# Mutating a nanobody against a DUF5615 family PIN-like protein

The target was a DUF5615 family PIN-like protein from Actinomycetota, and the sequence may cover just one of its domains.

Target: MRLFIDEHYPLEIARELRERDHDVASAIERDDLASSDDSFIFDRLQAERRAIMTNNHRDWRPLCADAIQAGEDHYGLILTADRTLARTRSNIRRFVELLDALFAANPAEDALVNHERWLP

Starting nanobody, numbered sequentially rather than by an antibody scheme: DVQLQASGGGSVQAGGSLRLSCVASQNISIFFELGWYRQVPGSQRERVALIADDDTFYAGSVEGRFTISRDNAKNSIYLQMNNLKPEDSAVYYCRAIDSNDYWGQGTQVTVSS

Modelled complex:
Amino acid sequence: MRLFIDEHYPLEIARELRERDHDVASAIERDDLASSDDSFIFDRLQAERRAIMTNNHRDWRPLCADAIQAGEDHYGLILTADRTLARTRSNIRRFVELLDALFAANPAEDALVNHERWLP
Amino acid sequence: DVQLQASGGGSVQAGGSLRLSCVASQNISIFFELGWYRQVPGSQRERVALIADDDTFYAGSVEGRFTISRDNAKNSIYLQMNNLKPEDSAVYYCRAIDSNDYWGQGTQVTVSS
């Protein structure tokens, strides 16, 4: 599994996961994506075979659905909700532990292809 | 509930300097990222500079000329712009991000040759 984390999560989550040898990209660090629309970002992440973690299902579900309807794949959509897993600095360790376990259970690049998951 | 007030824009000649300021209505240490963006009419907003924790990120077109900084005691973010070029002319916006996304009102920078 390869992961992309959107800009609305603390950067430290991605850094700690990379220290554990996971392939994780953060929108914060991706200057090449920073001035692009969601459609362009989605296409680049699918070319990189990355699952996408976001709280913003409104913007990302339609892009995933459009890809499937076009006979293309997406590499997974991981959703979070603040009610169950708040995006705060105090929860960085909790995010890292949950994602570390998700990586361990899903080692293949295509493990989450065309699937949607909720975290926790 | 978060207000961002951008200021410090103006007109300068090429090679000049400006310092932009952005004051937040609450403690800026809570944000995951603080940044400056710019927009020319008819184009998308471009990320210029960003602070995330102790790290800074710059667009290639401004690296070495612009410096982003913050002062947590004043709830303020700054953009020091040196060696300004006509292509730096834009409306500059500050942005703060936690689980939500907050934008300041723009401040105009105009660089004449």

Every structure and binding verdict here was computed, and none was measured.

## 1. F31L

Against the target, the F31L mutant showed no predicted change in affinity. The nanobody's Phe31, in CDR1, hydrogen-bonded to target Arg89 through its backbone, and leucine did the same. A main-chain bond needs no particular side chain, which probably made the ring dispensable. The starting design remained the parent.

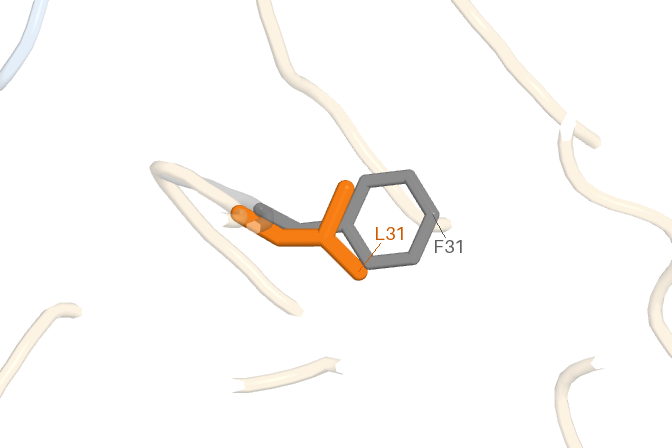
F31L with no target residue near enough to draw; in these close-ups the old side chain is gray, the new one orange and the target blue. Only one of the repeated predictions is pictured each time, with dashes for its possible hydrogen bonds; the text follows the consensus of the predictions, so the two can differ.

## 2. F32E

The F32E mutant was predicted to bind far less avidly than the parent. In CDR1, Phe32 had nestled against the target's His8, Tyr9, Pro10, Arg87 and Arg89. With glutamate, no reliable bound structure emerged. Despite the two nearby arginines, a carboxylate may have been too costly to strip of water beside those rings.

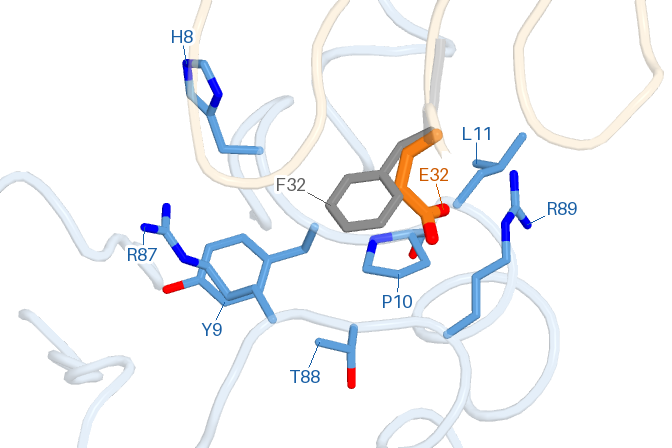
F32E laid onto the parent's pose, with target residues including His8, Tyr9, Pro10, Arg87 and Arg89.

## 3. S99Q

Compared with the parent, S99Q was judged equivalent in predicted binding. Ser99, in CDR3, rested against target Arg87 and bonded to it through the backbone. Glutamine kept both contacts and added a hydrogen bond to the arginine's main chain, while the nanobody's Asp101 picked up one to target His8. Such bonds often just replace bonds to water, which may be why they brought no benefit.

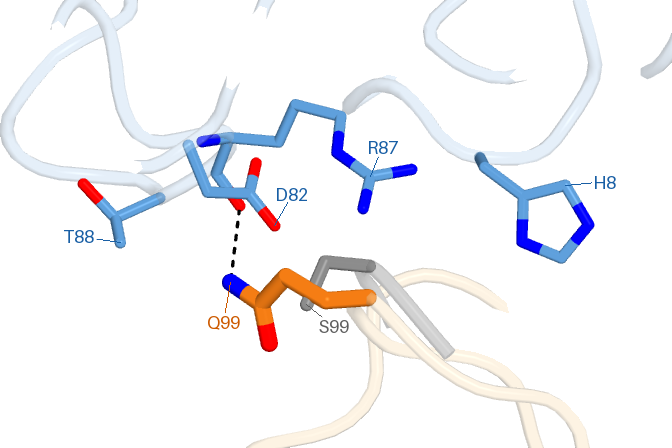
S99Q beside target His8, Asp82, Arg87 and Thr88.

## 4. F57W

In the models, F57W appeared to compromise binding severely. Phe57, in CDR2, lay against Glu29 on a target helix, and the tryptophan mutant could not be placed with confidence. The larger, two-ring side chain may not have fitted the available space.

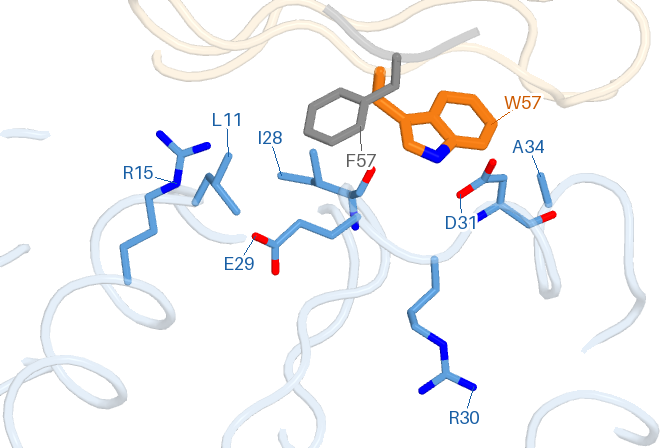
F57W with surrounding target residues, including Leu11, Arg15, Ile28 and Glu29.

## 5. L50T

As for L50T, the nanobody ended up with much worse predicted binding. Leu50, in CDR2, had made a hydrophobic contact with the target's helical Ile28, and the mutant had no dependable pose. Threonine is shorter and carries a hydroxyl, so it probably covered the isoleucine poorly.

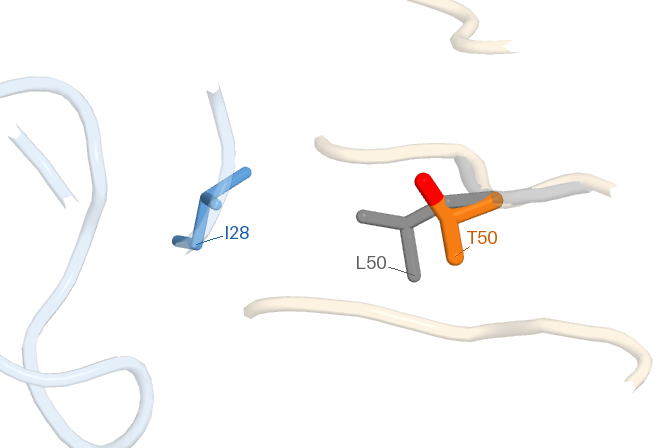
L50T laid onto the parent's pose, next to target Ile28.

## 6. R95K

The R95K mutant came out with no real change in computed affinity. Arg95, in CDR3, formed a salt bridge with Glu7 on a target loop, whereas lysine found no stable partner. The nanobody also lost Ser99's backbone bond to target Arg87 and gained a bond from Asp101 to target His8. Either the salt bridge contributed little or the rearrangement made up for it.

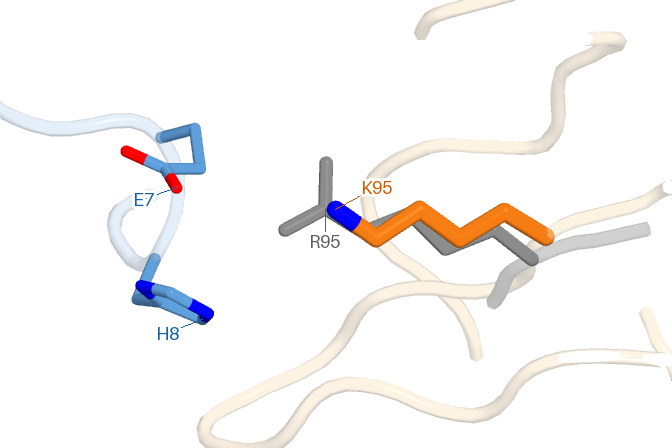
R95K near target Glu7 and His8.

## 7. F57L

The F57L mutant was expected to bind less avidly than the parent. Leucine replaced the CDR2 ring that had leaned on target Glu29, and the complex no longer settled into a trustworthy pose. The drop was smaller than with tryptophan. Since both a larger and a smaller hydrophobic residue fared worse, shape seemed to matter here.

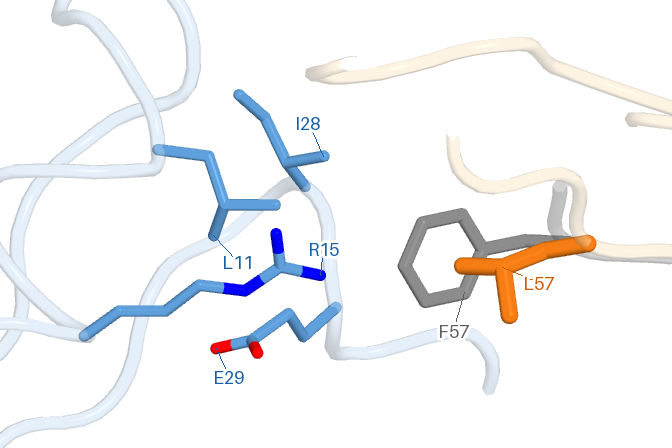
F57L with target Leu11, Arg15, Ile28 and Glu29.

## 8. D53N

Set against the parent, D53N had equivalent predicted binding. Asp53, in CDR2, made a salt bridge with target Arg89 but also sat close to the like-charged target Glu12. Neutral asparagine hydrogen-bonded to both. Giving up an attraction while relieving a repulsion plausibly came out even.

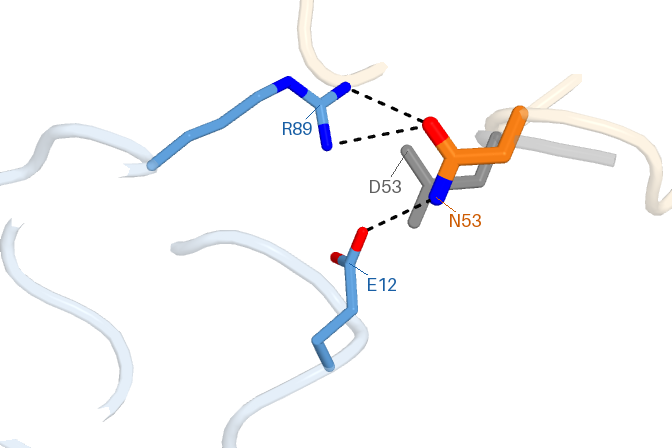
D53N with target Glu12 and Arg89.

## 9. S99K

By prediction, S99K appeared to be neutral. Like serine, lysine at this CDR3 position lay against target Arg87 and kept the backbone hydrogen bond to it. Even a positive charge beside the arginine was tolerated, perhaps because lysine's flexible tip could turn toward water.

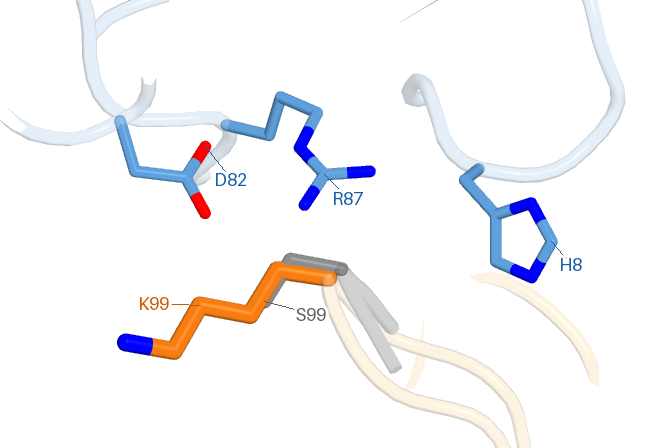
S99K beside target His8, Asp82 and Arg87.

## 10. S29D

With S29D, the nanobody was modelled as binding about as well as before. Ser29, in CDR1, only grazed target Arg89, and aspartate came no closer to forming a salt bridge. The bond from the nanobody's Asp101 to target His8 appeared again, still without an accompanying gain.

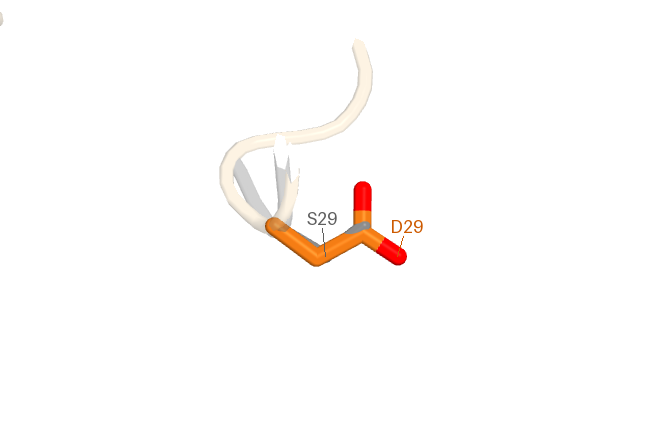
S29D, with no target residue close enough to be shown.

## 11. D101L

For the D101L mutant, the prediction was a loss in affinity. Asp101, in CDR3, had only brushed target His8, and leucine packed against it. Elsewhere, the nanobody's Arg45 gained a backbone bond to target Ser35, while its Arg95 lost the salt bridge to target Glu7.

That bridge had vanished harmlessly in R95K, so its loss alone was a weak explanation. Aspartate may instead have helped hold CDR3 in shape, though the contacts did not settle this.

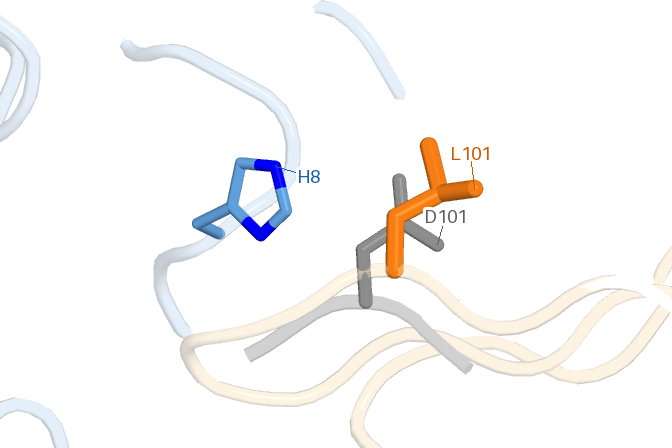
D101L next to target His8.

## 12. Y58K

The Y58K mutant was predicted to bind about as well as the parent. Tyr58, in CDR2, hardly reached target Asp31, and lysine stayed just as peripheral despite its complementary charge. The nanobody's Arg45 gained a backbone bond to target Ser35, with no evident benefit.

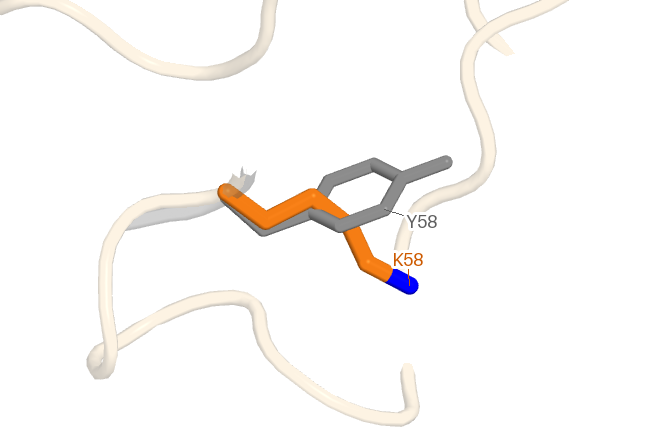
Y58K, with no target residue within drawing range.

## 13. F32G

Weighed against the parent, F32G was judged equivalent in computed binding. Glycine gave up all of the CDR1 ring's contacts with target His8, Tyr9, Pro10, Arg87 and Arg89. The nanobody also lost Phe31's backbone bond to Arg89 and Ser99's packing against Arg87. In exchange, its Gln44 met target Asp37 and its Asp101 bonded to His8.

A residue with many contacts had proved replaceable. This suggested that F32E suffered more from the arrival of glutamate than from the removal of the ring.

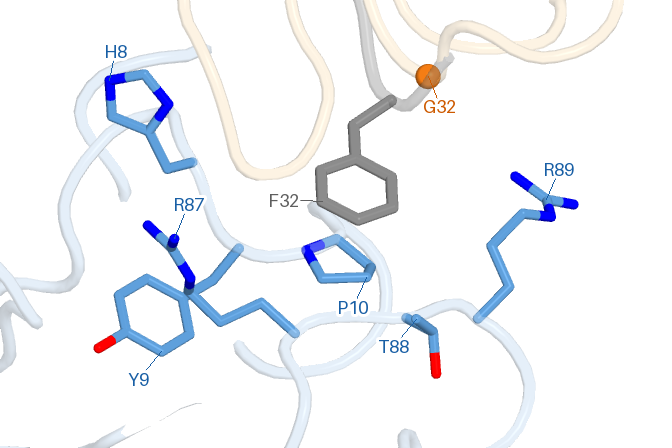
F32G with target His8, Tyr9, Pro10, Arg87, Thr88 and Arg89.

## 14. D98N

In the calculations, D98N appeared to boost binding. Asp98, in CDR3, made only glancing contact with target His8, as did asparagine, so the contacts did not explain the gain. One possibility is that removing a negative charge helped near a target loop that also carries Glu7. This mutant became the new parent.

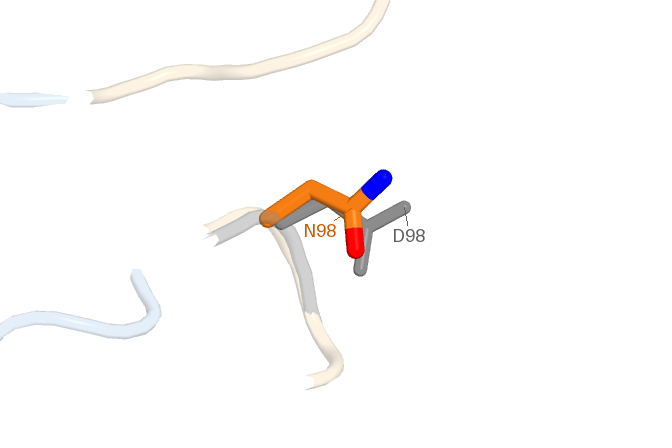
D98N, with no target residue near enough to appear.

## 15. D53P

As for D53P, predicted binding ended up far worse than the new parent's. The salt bridge from CDR2's Asp53 to target Arg89 was no longer possible, and no convincing pose was found. Asparagine had shown earlier that the charge was optional. Proline, however, cannot hydrogen-bond through its side chain and restricts the backbone, so it may have both abandoned the arginine and distorted the loop.

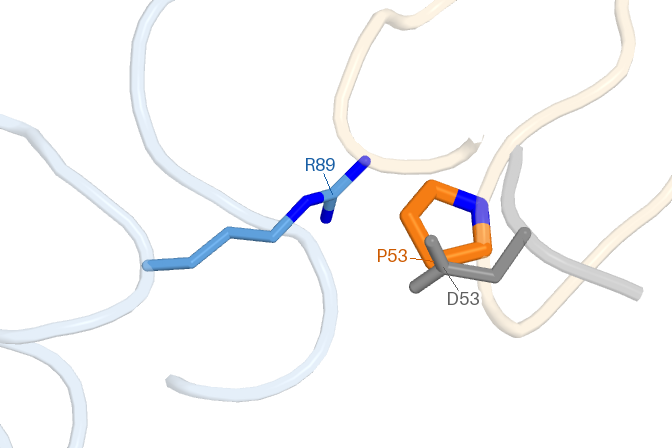
D53P laid onto the parent's pose, near target Arg89.

## 16. N100R

The N100R mutant gave no change in predicted affinity. Asn100, in CDR3, sat at the fringe of target His8, and the longer arginine made no firmer contact. Extra positive charge on this loop was evidently not enough to help.

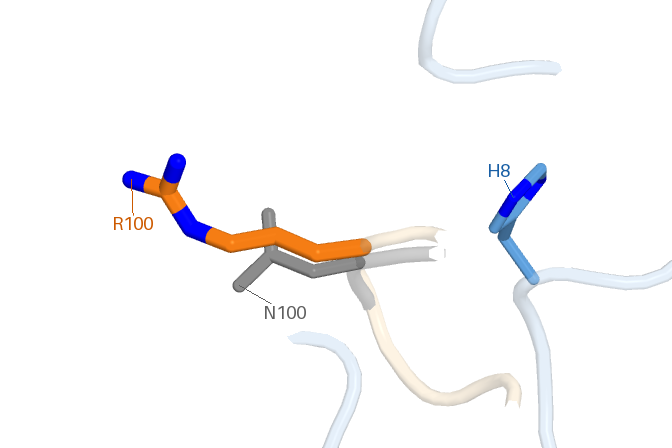
N100R near target His8.

## 17. E33N

The E33N mutant was predicted to bind more avidly than the parent. Glu33, in CDR1, had rested on target Ile28. Asparagine kept that contact and added a hydrogen bond to the backbone of target Glu7, while the nanobody's Asn98 gained a backbone bond to target His8.

Unlike a carboxylate, an amide can donate a hydrogen bond, and it carries no charge to repel Glu7 or to bury against Ile28. Either feature could have contributed. The substitution was kept, so the parent now carried E33N+D98N.

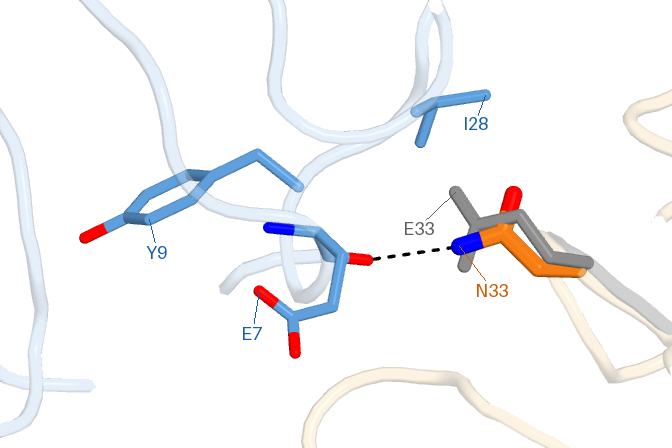
E33N with target Glu7, Tyr9 and Ile28.

## 18. F57M

Compared with this parent, F57M was judged worse in predicted binding. By now Phe57, in CDR2, spanned the target's helical Leu11, Ile28 and Glu29. Methionine held the last two but lost Leu11, and the nanobody's Leu50 slipped off Ile28. As with leucine and tryptophan, the likely trouble was a poorer fit than the flat phenyl ring provided.

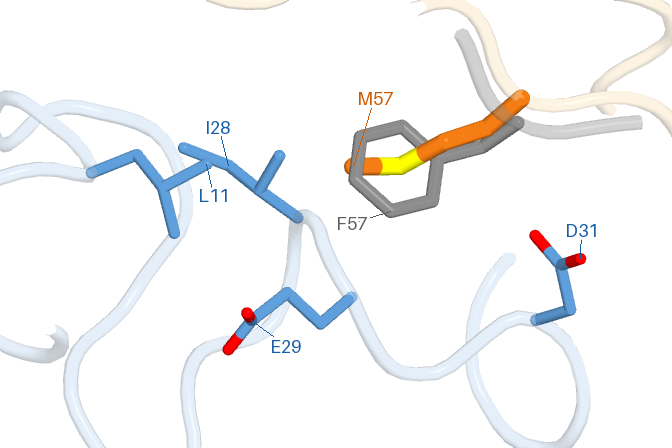
F57M with target Leu11, Ile28, Glu29 and Asp31.

## 19. F31E

In the models, F31E appeared to be neutral. In place of Phe31's backbone bond to target Arg89, the CDR1 glutamate bonded to that arginine's main chain and packed against it and target Thr88. The nanobody's Ile30 also moved onto Arg89. However, its Ser29 lost a backbone bond to Arg89, and its Phe32 left target His8 and Tyr9. The gains and losses seemed to cancel, and the parent stayed.

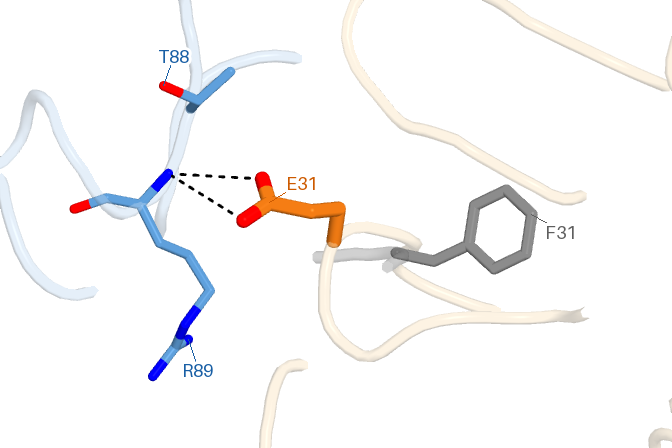
F31E beside target Thr88 and Arg89.

## What this target wants

The best design was E33N+D98N. It was predicted to bind far better than the starting nanobody, although confidence in its modelled interface was only moderate.

Final sequence: DVQLQASGGGSVQAGGSLRLSCVASQNISIFFNLGWYRQVPGSQRERVALIADDDTFYAGSVEGRFTISRDNAKNSIYLQMNNLKPEDSAVYYCRAINSNDYWGQGTQVTVSS

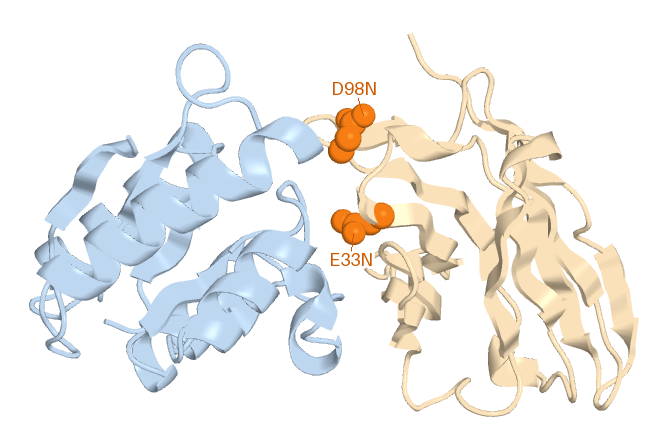
The final complex, with the target pale blue, the nanobody pale orange and the side chains changed by E33N+D98N as orange spheres.

The predictions favored close-fitting hydrophobic side chains against the target's helical Leu11, Ile28 and Glu29. On the nanobody, that meant phenylalanine at 57, where tryptophan, leucine and methionine all lost ground, and leucine rather than threonine at 50.

Near the target's Glu7 and His8, they favored asparagine over the original acids at nanobody positions 33 and 98. That preference did not extend to removing every acid, since Asp101 did better than leucine. Facing target Arg89, position 53 accepted either aspartate or asparagine.

The nanobody's framework Arg47 engaged target Ile28, Asp31, Ala34 and Ser35, and its Asp55 paired with target Arg15, but neither was varied, so their importance remained untested. Nanobody positions 29, 31, 58, 95, 99 and 100 tolerated the substitutions tried, and position 32 even accepted glycine. Beyond preserving the fit at 50 and 57, the predictions favored avoiding glutamate at 32, proline at 53 and leucine at 101.